# Tuning an antibody against a phage tail assembly chaperone

A cysteine sits on a short strand of the target, a tail assembly chaperone from an unclassified Caudoviricetes phage, in a site otherwise rich in charged and polar residues. The binder is an antibody Fv, and each step tries substitutions on the running best. Every structure and binding effect here comes from a prediction model's assessment of the interface, and nothing is measured.

Target: MTENVALPANELTVTVTEDDIREGKKNSPLSCPIALAIRHSGPNVEHACVGREDVSVEWAPPTRASVRPRGEYRMPKEASEFIHRVDNGLAVEPFEFTMTLQPEVDEPVERIVDSILKIEAAKATKATGKGA

Starting Fv: VH: QVQLVESGGGLVQPGGSLRLSCAASGFTFRRHYMSWVRQAPGKGLEWVSAIFPRGRSTYYADSVKGRFTISRDNSKNTLYLQMNSLRAEDTAVYYCARIEPDYDDGRYFDVWGQGTLVTVSS VL: QSALTQPASVSGSPGQSITISCTGTSSNILGDYSVSWYQQHPGKAPKLMIYGDSNRPSGVSNRFSGSKSGNTASLTISGLQAGDEADYYCSSGGEDGYGLVFGTGTKVEIK

Modelled complex:
């Protein structure tokens, strides 16, 4: 067991090699070229399940009694396009991309919406001379 | 206790629409793949749709593509199936199921709900 | 879209062993993907019996065993009991790898 992997990595840099392309399967969430590449992209990465826009990554647990760390990542557009080309038998080349760990709880839409609504209300108040 | 409870089934006319819900409890819903599986009366199991834990990647059986939409709201621990343009052949018990990956190249349905009946009839 | 092929029924006597086969198609080759097995009693939801070709989940009797060779998977039930009367389904990856497929189902009868 390794002592230094307790949590999913905040960023994961994935290098897709010629070997990954040759050995990867089409239409395979667990064995496509990107799934293979993820398994060798960081210490103790054991498995990846690759969707078109989502990736789940699982690491070796830090101890035998520990729960296996699992992280959910958003697939970047270029990696999604790569998968589309592989699945349709189109030519692809080695490349590198970075995935960022998604938070355990979705960012509150209300906070973003509140900011936008504040800006639009300020515009409307200025236009109408509204004060209350 | 891990539990899945479907609702929203009922009688609907051909061409109609229906939305199914599946309430999940007893596990960290946002970390799991989810699926809908259906079974027509007296028939076998048929996979319908699956969705990744964060809901961006979705997949459908050919028989429902373009008519059904799987979605999830992780803040409510709820899975959905929006069914449009319903046909008589869509008549079935619809099960909500949790998918686990088998990291030696597979996936399996480890938790099932009790099912909700959808009847498409004039 | 293609279902995996299973016999419609299999029967055995109490205490004996039976085997249910599940055969892949040209579109769903079982050698490429692991197989899972489900038991379904009438009016009930399916229950997972075997995953990863041969693994039993916690709480499933060791009378149930799974195997796979080439394009055929097998579920073996030893020491048949009345409670084993049910429908049994295999499942594996679909043609496009993101989809899933079930077998046609097998009714187990105790004579």
């Amino acid at each position: 067991m390794t002592e230094n992997v307790a949590l999913p990595a905040n960023e994961l840099t994935v290098t897709v090699t010629e070997d990954d392309i040759r050995e990867g399967k089409k239409n395979s969430p667990l064995s496509c070229p990107i799934a293979l590449a993820i398994r060798h992209s960081g210490p103790n990465v054991e498995h990846a399940c690759v969707g078109r826009e989502d990736v789940s990554v699982e690491w070796a647990p830090p101890t035998r009694a520990s729960v296996r760390p699992r992280g959910e990542y958003r697939m970047p557009k270029e990696a999604s396009e790569f998968i589309h080309r592989v699945d349709n038998g189109l030519a692809v080349e080695p490349f590198e991309f970075t995935m960022t760990l998604q938070p355990e709880v979705d960012e509150p839409v209300e906070r973003i919406v509140d900011s936008i609504l504040k800006i639009e209300a300020a515009k409307a108040t200025k236009a109408t001379g509204k004060g209350a | 206790q891990v539990q899945l409870v479907e609702s929203g089934g009922g009688l609907v006319q051909p061409g109609g629409s229906l939305r199914l819900s599946c309430a999940a409890s007893g596990f960290t819903f946002r970390r799991h793949y989810m699926s809908w599986v259906r079974q027509a009366p007296g028939k076998g199991l048929e996979w319908v749709s699956a969705i990744f834990p964060r809901g961006r990647s979705t997949y459908y059986a050919d028989s429902v593509k373009g008519r059904f939409t799987i979605s999830r709201d992780n803040s409510k621990n709820t899975l959905y199936l929006q069914m449009n343009s319903l046909r008589a052949e869509d008549t079935a018990v619809y099960y909500c199921a949790r998918i686990e990956p088998d990291y030696d190249d597979g996936r399996y349905f480890d938790v099932w709900g009790q099912g909700t009946l959808v009847t498409v009839s004039s | 879209q293609s279902a995996l092929t299973q016999p419609a029924s299999v029967s055995g006597s109490p205490g004996q062993s039976i085997t249910i086969s599940c055969t892949g198609t040209s579109s769903n080759i079982l050698g490429d993907y692991s197989v899972s097995w489900y038991q379904q009693h009438p009016g009930k939801a399916p229950k997972l019996m075997i995953y990863g070709d041969s693994n039993r989940p916690s709480g499933v009797s060791n009378r149930f065993s799974g195997s796979k060779s080439g394009n055929t998977a097998s579920l073996t039930i030893s020491g048949l009991q009345a409670g084993d009367e049910a429908d049994y389904y295999c499942s594996s990856g679909g043609e496009d790898g993101y989809g899933l497929v079930f077998g046609t189902g097998t009714k187990v009868e105790i004579k």

H: and L: mark the binder's heavy and light chains, each numbered sequentially, and residues without a prefix are the target's. At the start, H:Tyr33 and H:Phe52 lie against Cys49, CDR-H2 hydrogen-bonds along Arg52 to Asp54, and L:Tyr98 rests on Asn27 and Pro29.

## Step 1: Lysine in place of L:Asp32

Q: What does reversing this CDR-L1 charge do?

A: Predicted binding is about unchanged, so the starting design stays. Both side chains only graze Lys25, which may be why the charge matters little. A new hydrogen bond from L:Tyr98 to Asp87 brings no evident benefit.

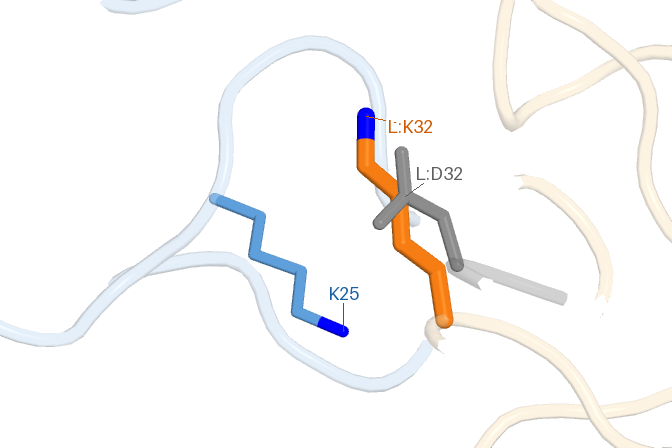
Lysine (orange) in place of L:Asp32 (gray), with the target's Lys25 in blue. Dashes in these pictures mark polar contacts in a single prediction; the text counts only contacts that most of the models share.

## Step 2: Glutamate in place of H:Ser57, threonine in place of L:Asp96

Q: What if CDR-H2 gains an acid while CDR-L3 loses one?

A: The predicted effect is negative, and both are dropped. Serine hydrogen-bonds to the backbone of Arg52, Glu53 and Asp54. Glutamate keeps the bonds to Arg52 and Glu53 but loses Asp54, and H:Phe52 and H:Arg56 also give up contacts there. A longer, acidic side chain may fit poorly beside this acidic stretch, though it is not tested alone. The threonine merely brushes Lys26 and Asn27.

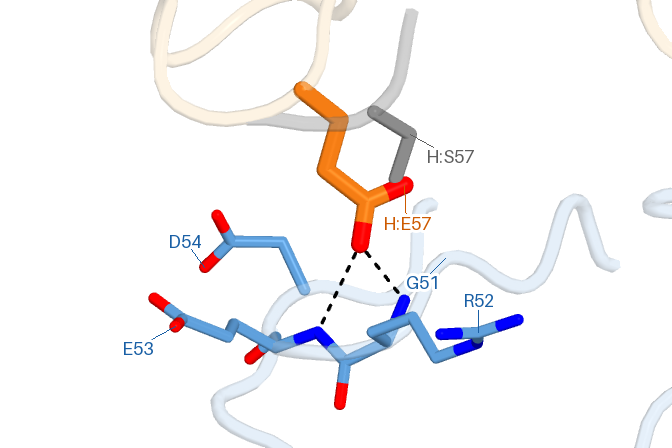
Glutamate in place of H:Ser57, with Gly51, Arg52, Glu53 and Asp54.

## Step 3: Threonine in place of L:Ser34

Q: How does an extra methyl group in CDR-L1 fare?

A: This is a better predicted binder and becomes the running best. Neither residue touches the target steadily, but the L:Asp32 backbone now hydrogen-bonds to Lys25, and L:Tyr98 to Asp87. The branched threonine may help indirectly by settling its loop.

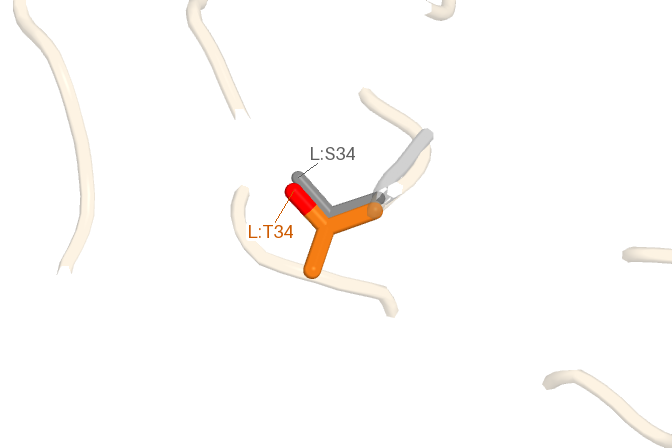
Threonine in place of L:Ser34, with no target residue close enough to draw.

## Step 4: Aspartate in place of H:Pro53, glycine in place of H:Ser57, glutamine in place of L:Gly97

Q: What comes of altering backbone flexibility in CDR-H2 and CDR-L3?

A: The predicted effect is strongly negative, and nothing is kept. Beforehand, the proline lies against Glu72, the serine bonds along Arg52 to Asp54, and the glycine backbone pairs with that of Asn27. The variant cannot be placed reliably, so its contacts are unknown. Altered loop shapes are a plausible cause, but no single substitution can be blamed.

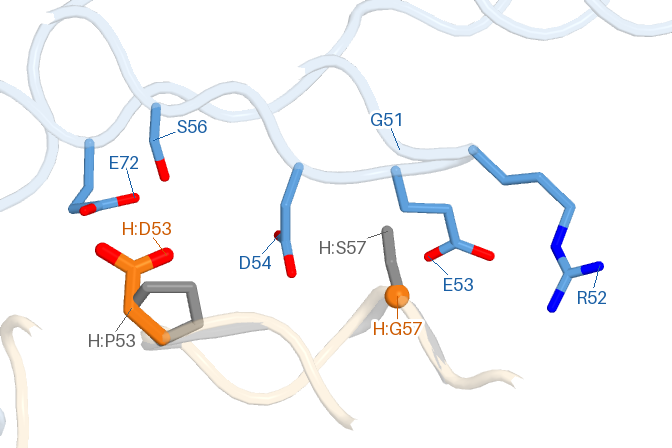
Glycine in place of H:Ser57 and aspartate in place of H:Pro53, laid onto the earlier pose, with Gly51 to Asp54, Ser56 and Glu72.

## Step 5: Serine in place of H:Asp104, phenylalanine in place of H:Arg107

Q: What happens when CDR-H3 sheds two charged side chains?

A: The predicted effect is positive, and both substitutions carry forward. Where arginine hardly reaches Pro29, phenylalanine nestles against Pro29, Leu30 and Cys49, a nonpolar patch suited to an aromatic ring. That is the likelier explanation, since neither H:Asp104 nor its replacement holds a contact, but the two are not separated.

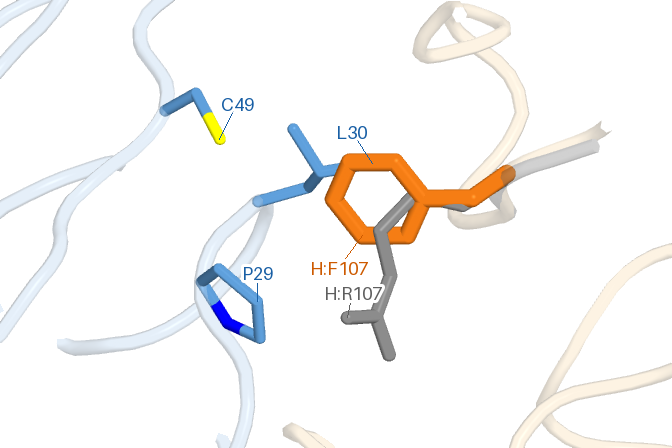
Phenylalanine in place of H:Arg107, with Pro29, Leu30 and Cys49.

## Step 6: Histidine in place of H:Ser57, phenylalanine in place of H:Tyr103, tyrosine in place of H:Phe107

Q: What if CDR-H2 gains a ring and a hydroxyl moves within CDR-H3?

A: The variant is a far poorer predicted binder and is discarded. It has no dependable pose, so only the old contacts offer clues. Histidine may crowd the turn at Gly51 to Asp54, phenylalanine lacks the hydroxyl for bonding to Glu58, and tyrosine brings a polar group toward the nonpolar patch. Any of these could contribute.

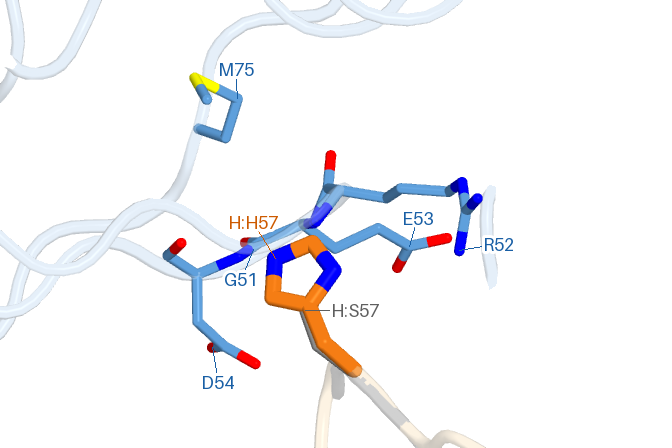
Histidine in place of H:Ser57, laid onto the earlier pose, with Gly51 to Asp54 and Met75.

## Step 7: Glutamate in place of H:Arg30, alanine in place of H:Ser57, phenylalanine in place of L:Tyr98

Q: How does a CDR-H1 charge reversal combine with removing two hydroxyls?

A: The predicted effect is large and negative, so the running best stands. The salt bridge from H:Arg30 to Glu104 disappears, and alanine touches Asp54 without serine's hydrogen bonds. The pose shifts: the new phenylalanine meets Cys49 instead of Asn27 and Pro29, and H:Phe52 leaves Val50 and Gly51. The lost polar groups may jointly help position the Fv.

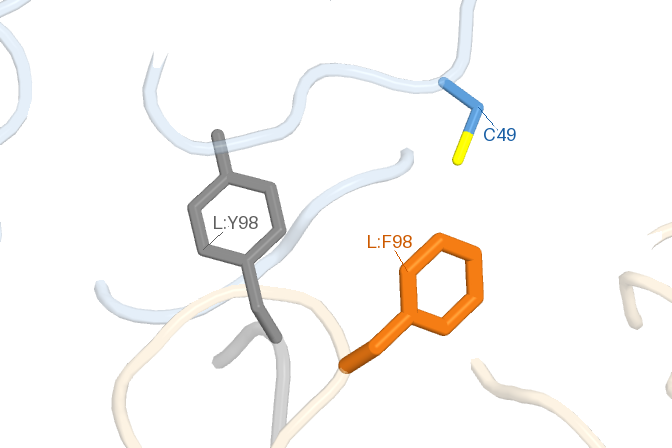
Phenylalanine in place of L:Tyr98 beside Cys49, with the old binder laid onto the new pose.

## Step 8: Lysine in place of L:Asp32

Q: Does this reversal behave differently on the present running best?

A: Again the predicted effect is neutral, and the aspartate stays. Its backbone hydrogen bond to Lys25 gives way to a glancing contact, suggesting that this bond contributes little.

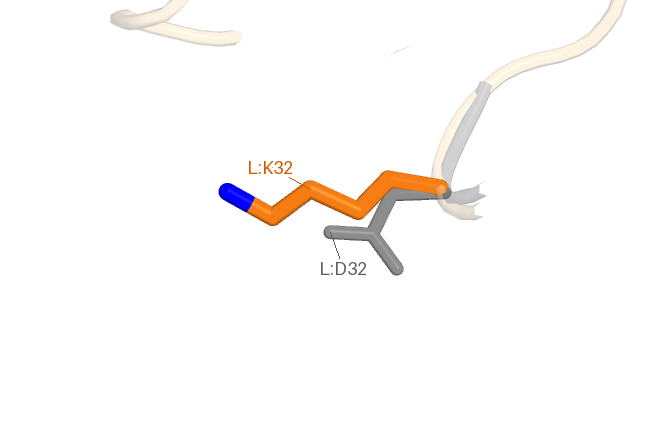
Lysine in place of L:Asp32, with the old binder laid onto the new pose and no target residue near enough to draw.

## Step 9: Serine in place of H:Arg30, lysine in place of L:Asp32

Q: What if that lysine comes with a shorter, uncharged residue in CDR-H1?

A: Predicted binding stays about level, and neither is adopted. The salt bridge to Glu104 and the backbone bond to Lys25 both fade to slight touches, so both look dispensable.

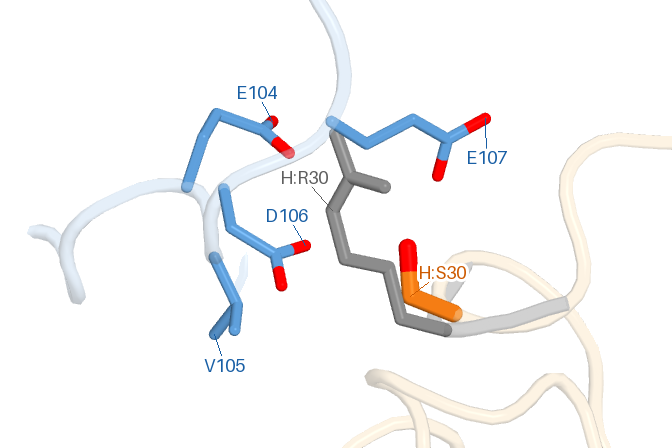
Serine in place of H:Arg30, with Glu104, Val105, Asp106 and Glu107.

## Step 10: Serine in place of H:Arg30

Q: What does the serine do alone?

A: It makes no appreciable predicted difference, so arginine remains. Its bridge to Glu104 goes, as does the one between H:Glu100 and Arg70. Surface salt bridges compete with water, which may explain the tolerance.

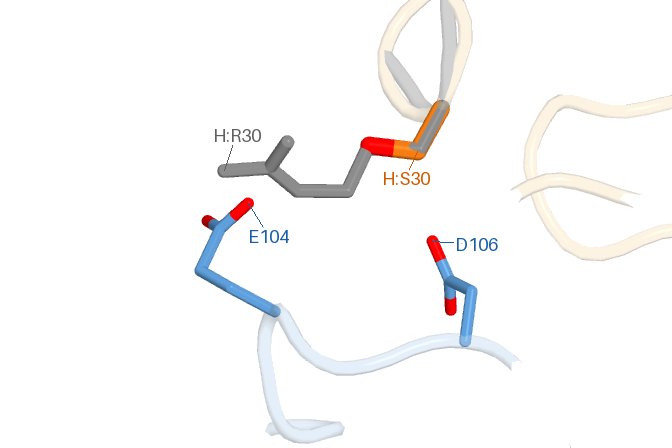
Serine in place of H:Arg30 near Glu104 and Asp106, with the old binder laid onto the new pose.

## Step 11: Glutamate in place of H:Asp105, lysine in place of L:Asp32, asparagine in place of L:Gly93

Q: How do larger side chains in CDR-H3, CDR-L1 and CDR-L3 fare together?

A: They give a better predicted binder, and all three join the running best. Glutamate keeps aspartate's hydrogen bonds to Ser28 and Ser31 but loses the Lys25 salt bridge. Lysine skims Lys26, and asparagine, like glycine, makes no lasting contact.

Elsewhere, L:Tyr33 gains a bond to the Asn27 backbone and H:Arg54 meets Gln102, while salt bridges to Glu104, Asp54 and Arg70 vanish. These mixed changes do not clearly explain the gain. Lysine alone is neutral, which points toward the other substitutions or the combination.

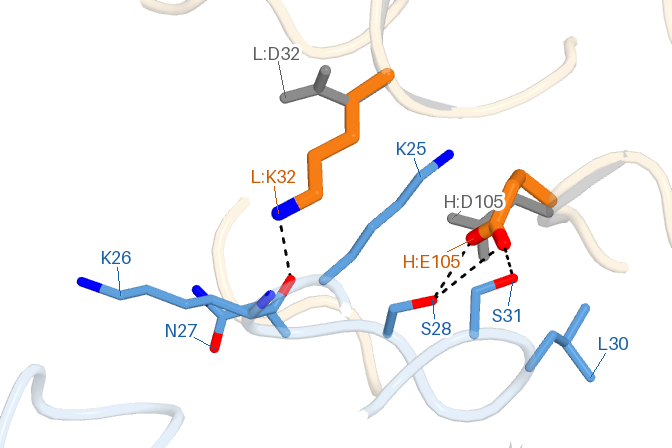
Glutamate in place of H:Asp105 and lysine in place of L:Asp32 near Lys25 to Ser28, Leu30 and Ser31, with the old binder laid onto the new pose.

## Step 12: Phenylalanine in place of H:Gly55, isoleucine in place of L:Tyr98

Q: What do more hydrophobic residues in CDR-H2 and CDR-L3 bring?

A: A much poorer predicted binder results, and both are dropped. Isoleucine loses tyrosine's contact with Pro29 and its bond to Asp87. Phenylalanine reaches Asp106, but neighbouring H:Arg56 loses its hold on Asp54, perhaps because the loop needs glycine's flexibility. Either substitution could be responsible.

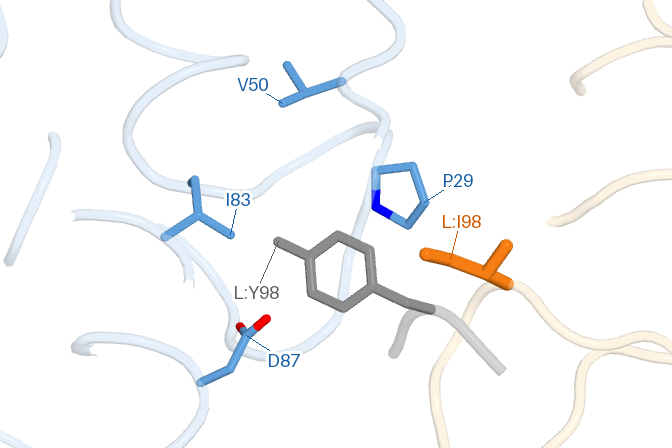
Isoleucine in place of L:Tyr98, with Pro29, Val50, Ile83 and Asp87.

## Step 13: Glycine in place of H:Arg31, methionine in place of H:Phe107

Q: What if CDR-H1 loses a side chain and CDR-H3 trades a ring for a flexible chain?

A: The predicted effect is negative, so neither is kept. Methionine retains Pro29 but misses Leu30 and Cys49, and the recent contacts of H:Arg54 with Gln102 and L:Tyr33 with Asn27 disappear. Since H:Arg31 is by now only marginally in contact, thinner coverage of the nonpolar patch is the likelier cause, though unproven.

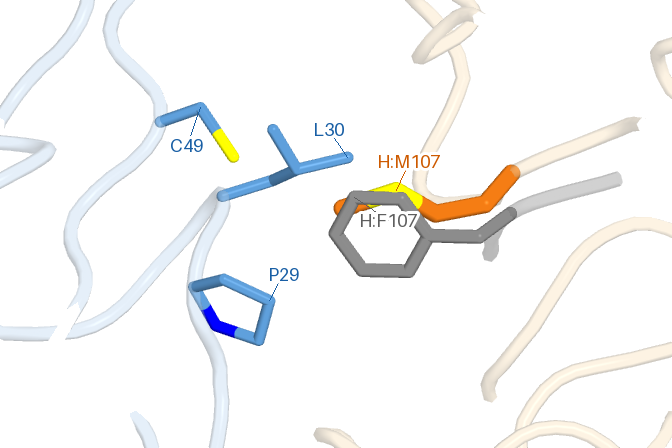
Methionine in place of H:Phe107, with Pro29, Leu30 and Cys49.

## Step 14: Asparagine in place of H:Arg30

Q: How does a neutral amide fare in CDR-H1?

A: Predicted binding is much the same, and arginine stays. Asparagine bonds to the Glu104 backbone while H:Arg31 takes over the salt bridge, consistent with a tolerant position.

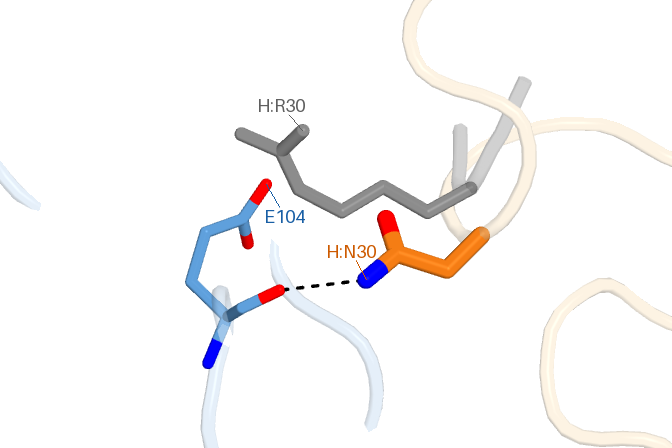
Asparagine in place of H:Arg30, with Glu104.

## Step 15: Glycine in place of H:Arg56

Q: What follows from removing a long CDR-H2 side chain?

A: The predicted effect is roughly neutral, and glycine is not adopted. Packing against Glu53, Asp54 and Arg74 goes, along with the Glu53 salt bridge, but the backbone bond to Asp54 survives. Relief from repulsion by Arg74 may offset the losses.

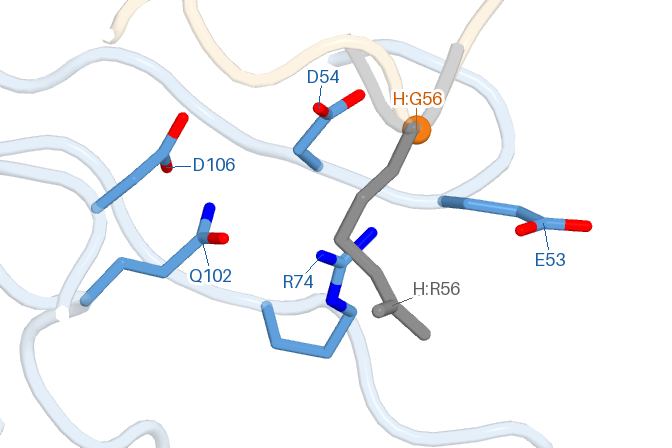
Glycine in place of H:Arg56, with Glu53, Asp54, Arg74, Gln102 and Asp106.

## Step 16: Asparagine in place of L:Asp96

Q: What does neutralizing this CDR-L3 acid do?

A: The prediction hardly moves, and the running best stands. Either residue only grazes Asn27. Elsewhere, gains such as L:Tyr98 touching Asn27 may balance the lost L:Tyr33 hydrogen bond.

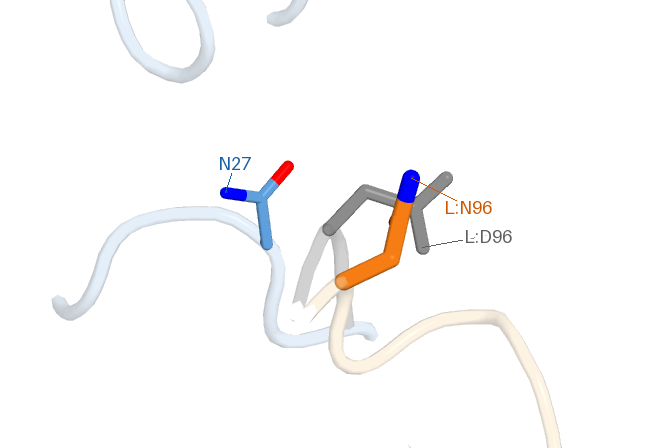
Asparagine in place of L:Asp96, with Asn27.

## What this target wants

The overall best is the design from step 11, a far better predicted binder than the start, with a confidently modelled interface. It carries H:Ser104, H:Glu105, H:Phe107, L:Lys32, L:Thr34 and L:Asn93.

Final Fv: VH: QVQLVESGGGLVQPGGSLRLSCAASGFTFRRHYMSWVRQAPGKGLEWVSAIFPRGRSTYYADSVKGRFTISRDNSKNTLYLQMNSLRAEDTAVYYCARIEPDYSEGFYFDVWGQGTLVTVSS VL: QSALTQPASVSGSPGQSITISCTGTSSNILGKYTVSWYQQHPGKAPKLMIYGDSNRPSGVSNRFSGSKSGNTASLTISGLQAGDEADYYCSSNGEDGYGLVFGTGTKVEIK

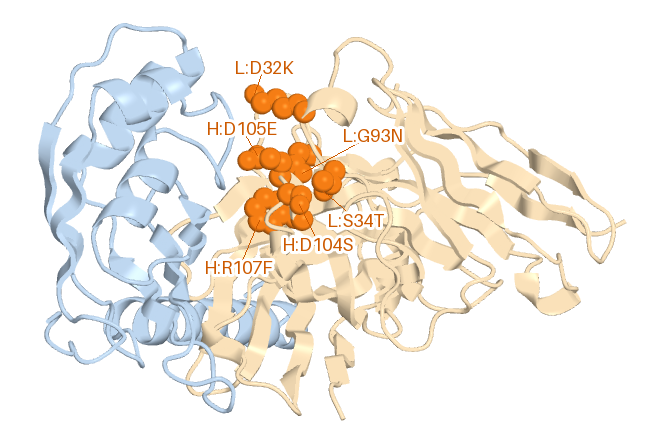
The final complex, with the target pale blue, the binder pale orange and side chains that differ from the start as orange spheres.

The predictions favor aromatic cover for the nonpolar patch: H:Phe107 across Pro29, Leu30 and Cys49, with H:Tyr33 and H:Phe52 also on Cys49. Around it they favor hydrogen bonds, from the small H:Ser57 to the Arg52 to Asp54 turn, from H:Tyr103 to Glu58, from L:Tyr98 to Asp87, and from H:Glu105 to Ser28 and Ser31. L:Thr34 helps without direct contact, whereas the salt bridges of H:Arg30 and H:Arg56 appear optional.

The predictions disfavor variants that replace H:Ser57, L:Tyr98 or H:Phe107, although each such replacement comes with other substitutions. The best-supported choices are therefore a small hydroxyl side chain at the turn, a tyrosine between Pro29 and Asp87, and a nonpolar ring over the patch.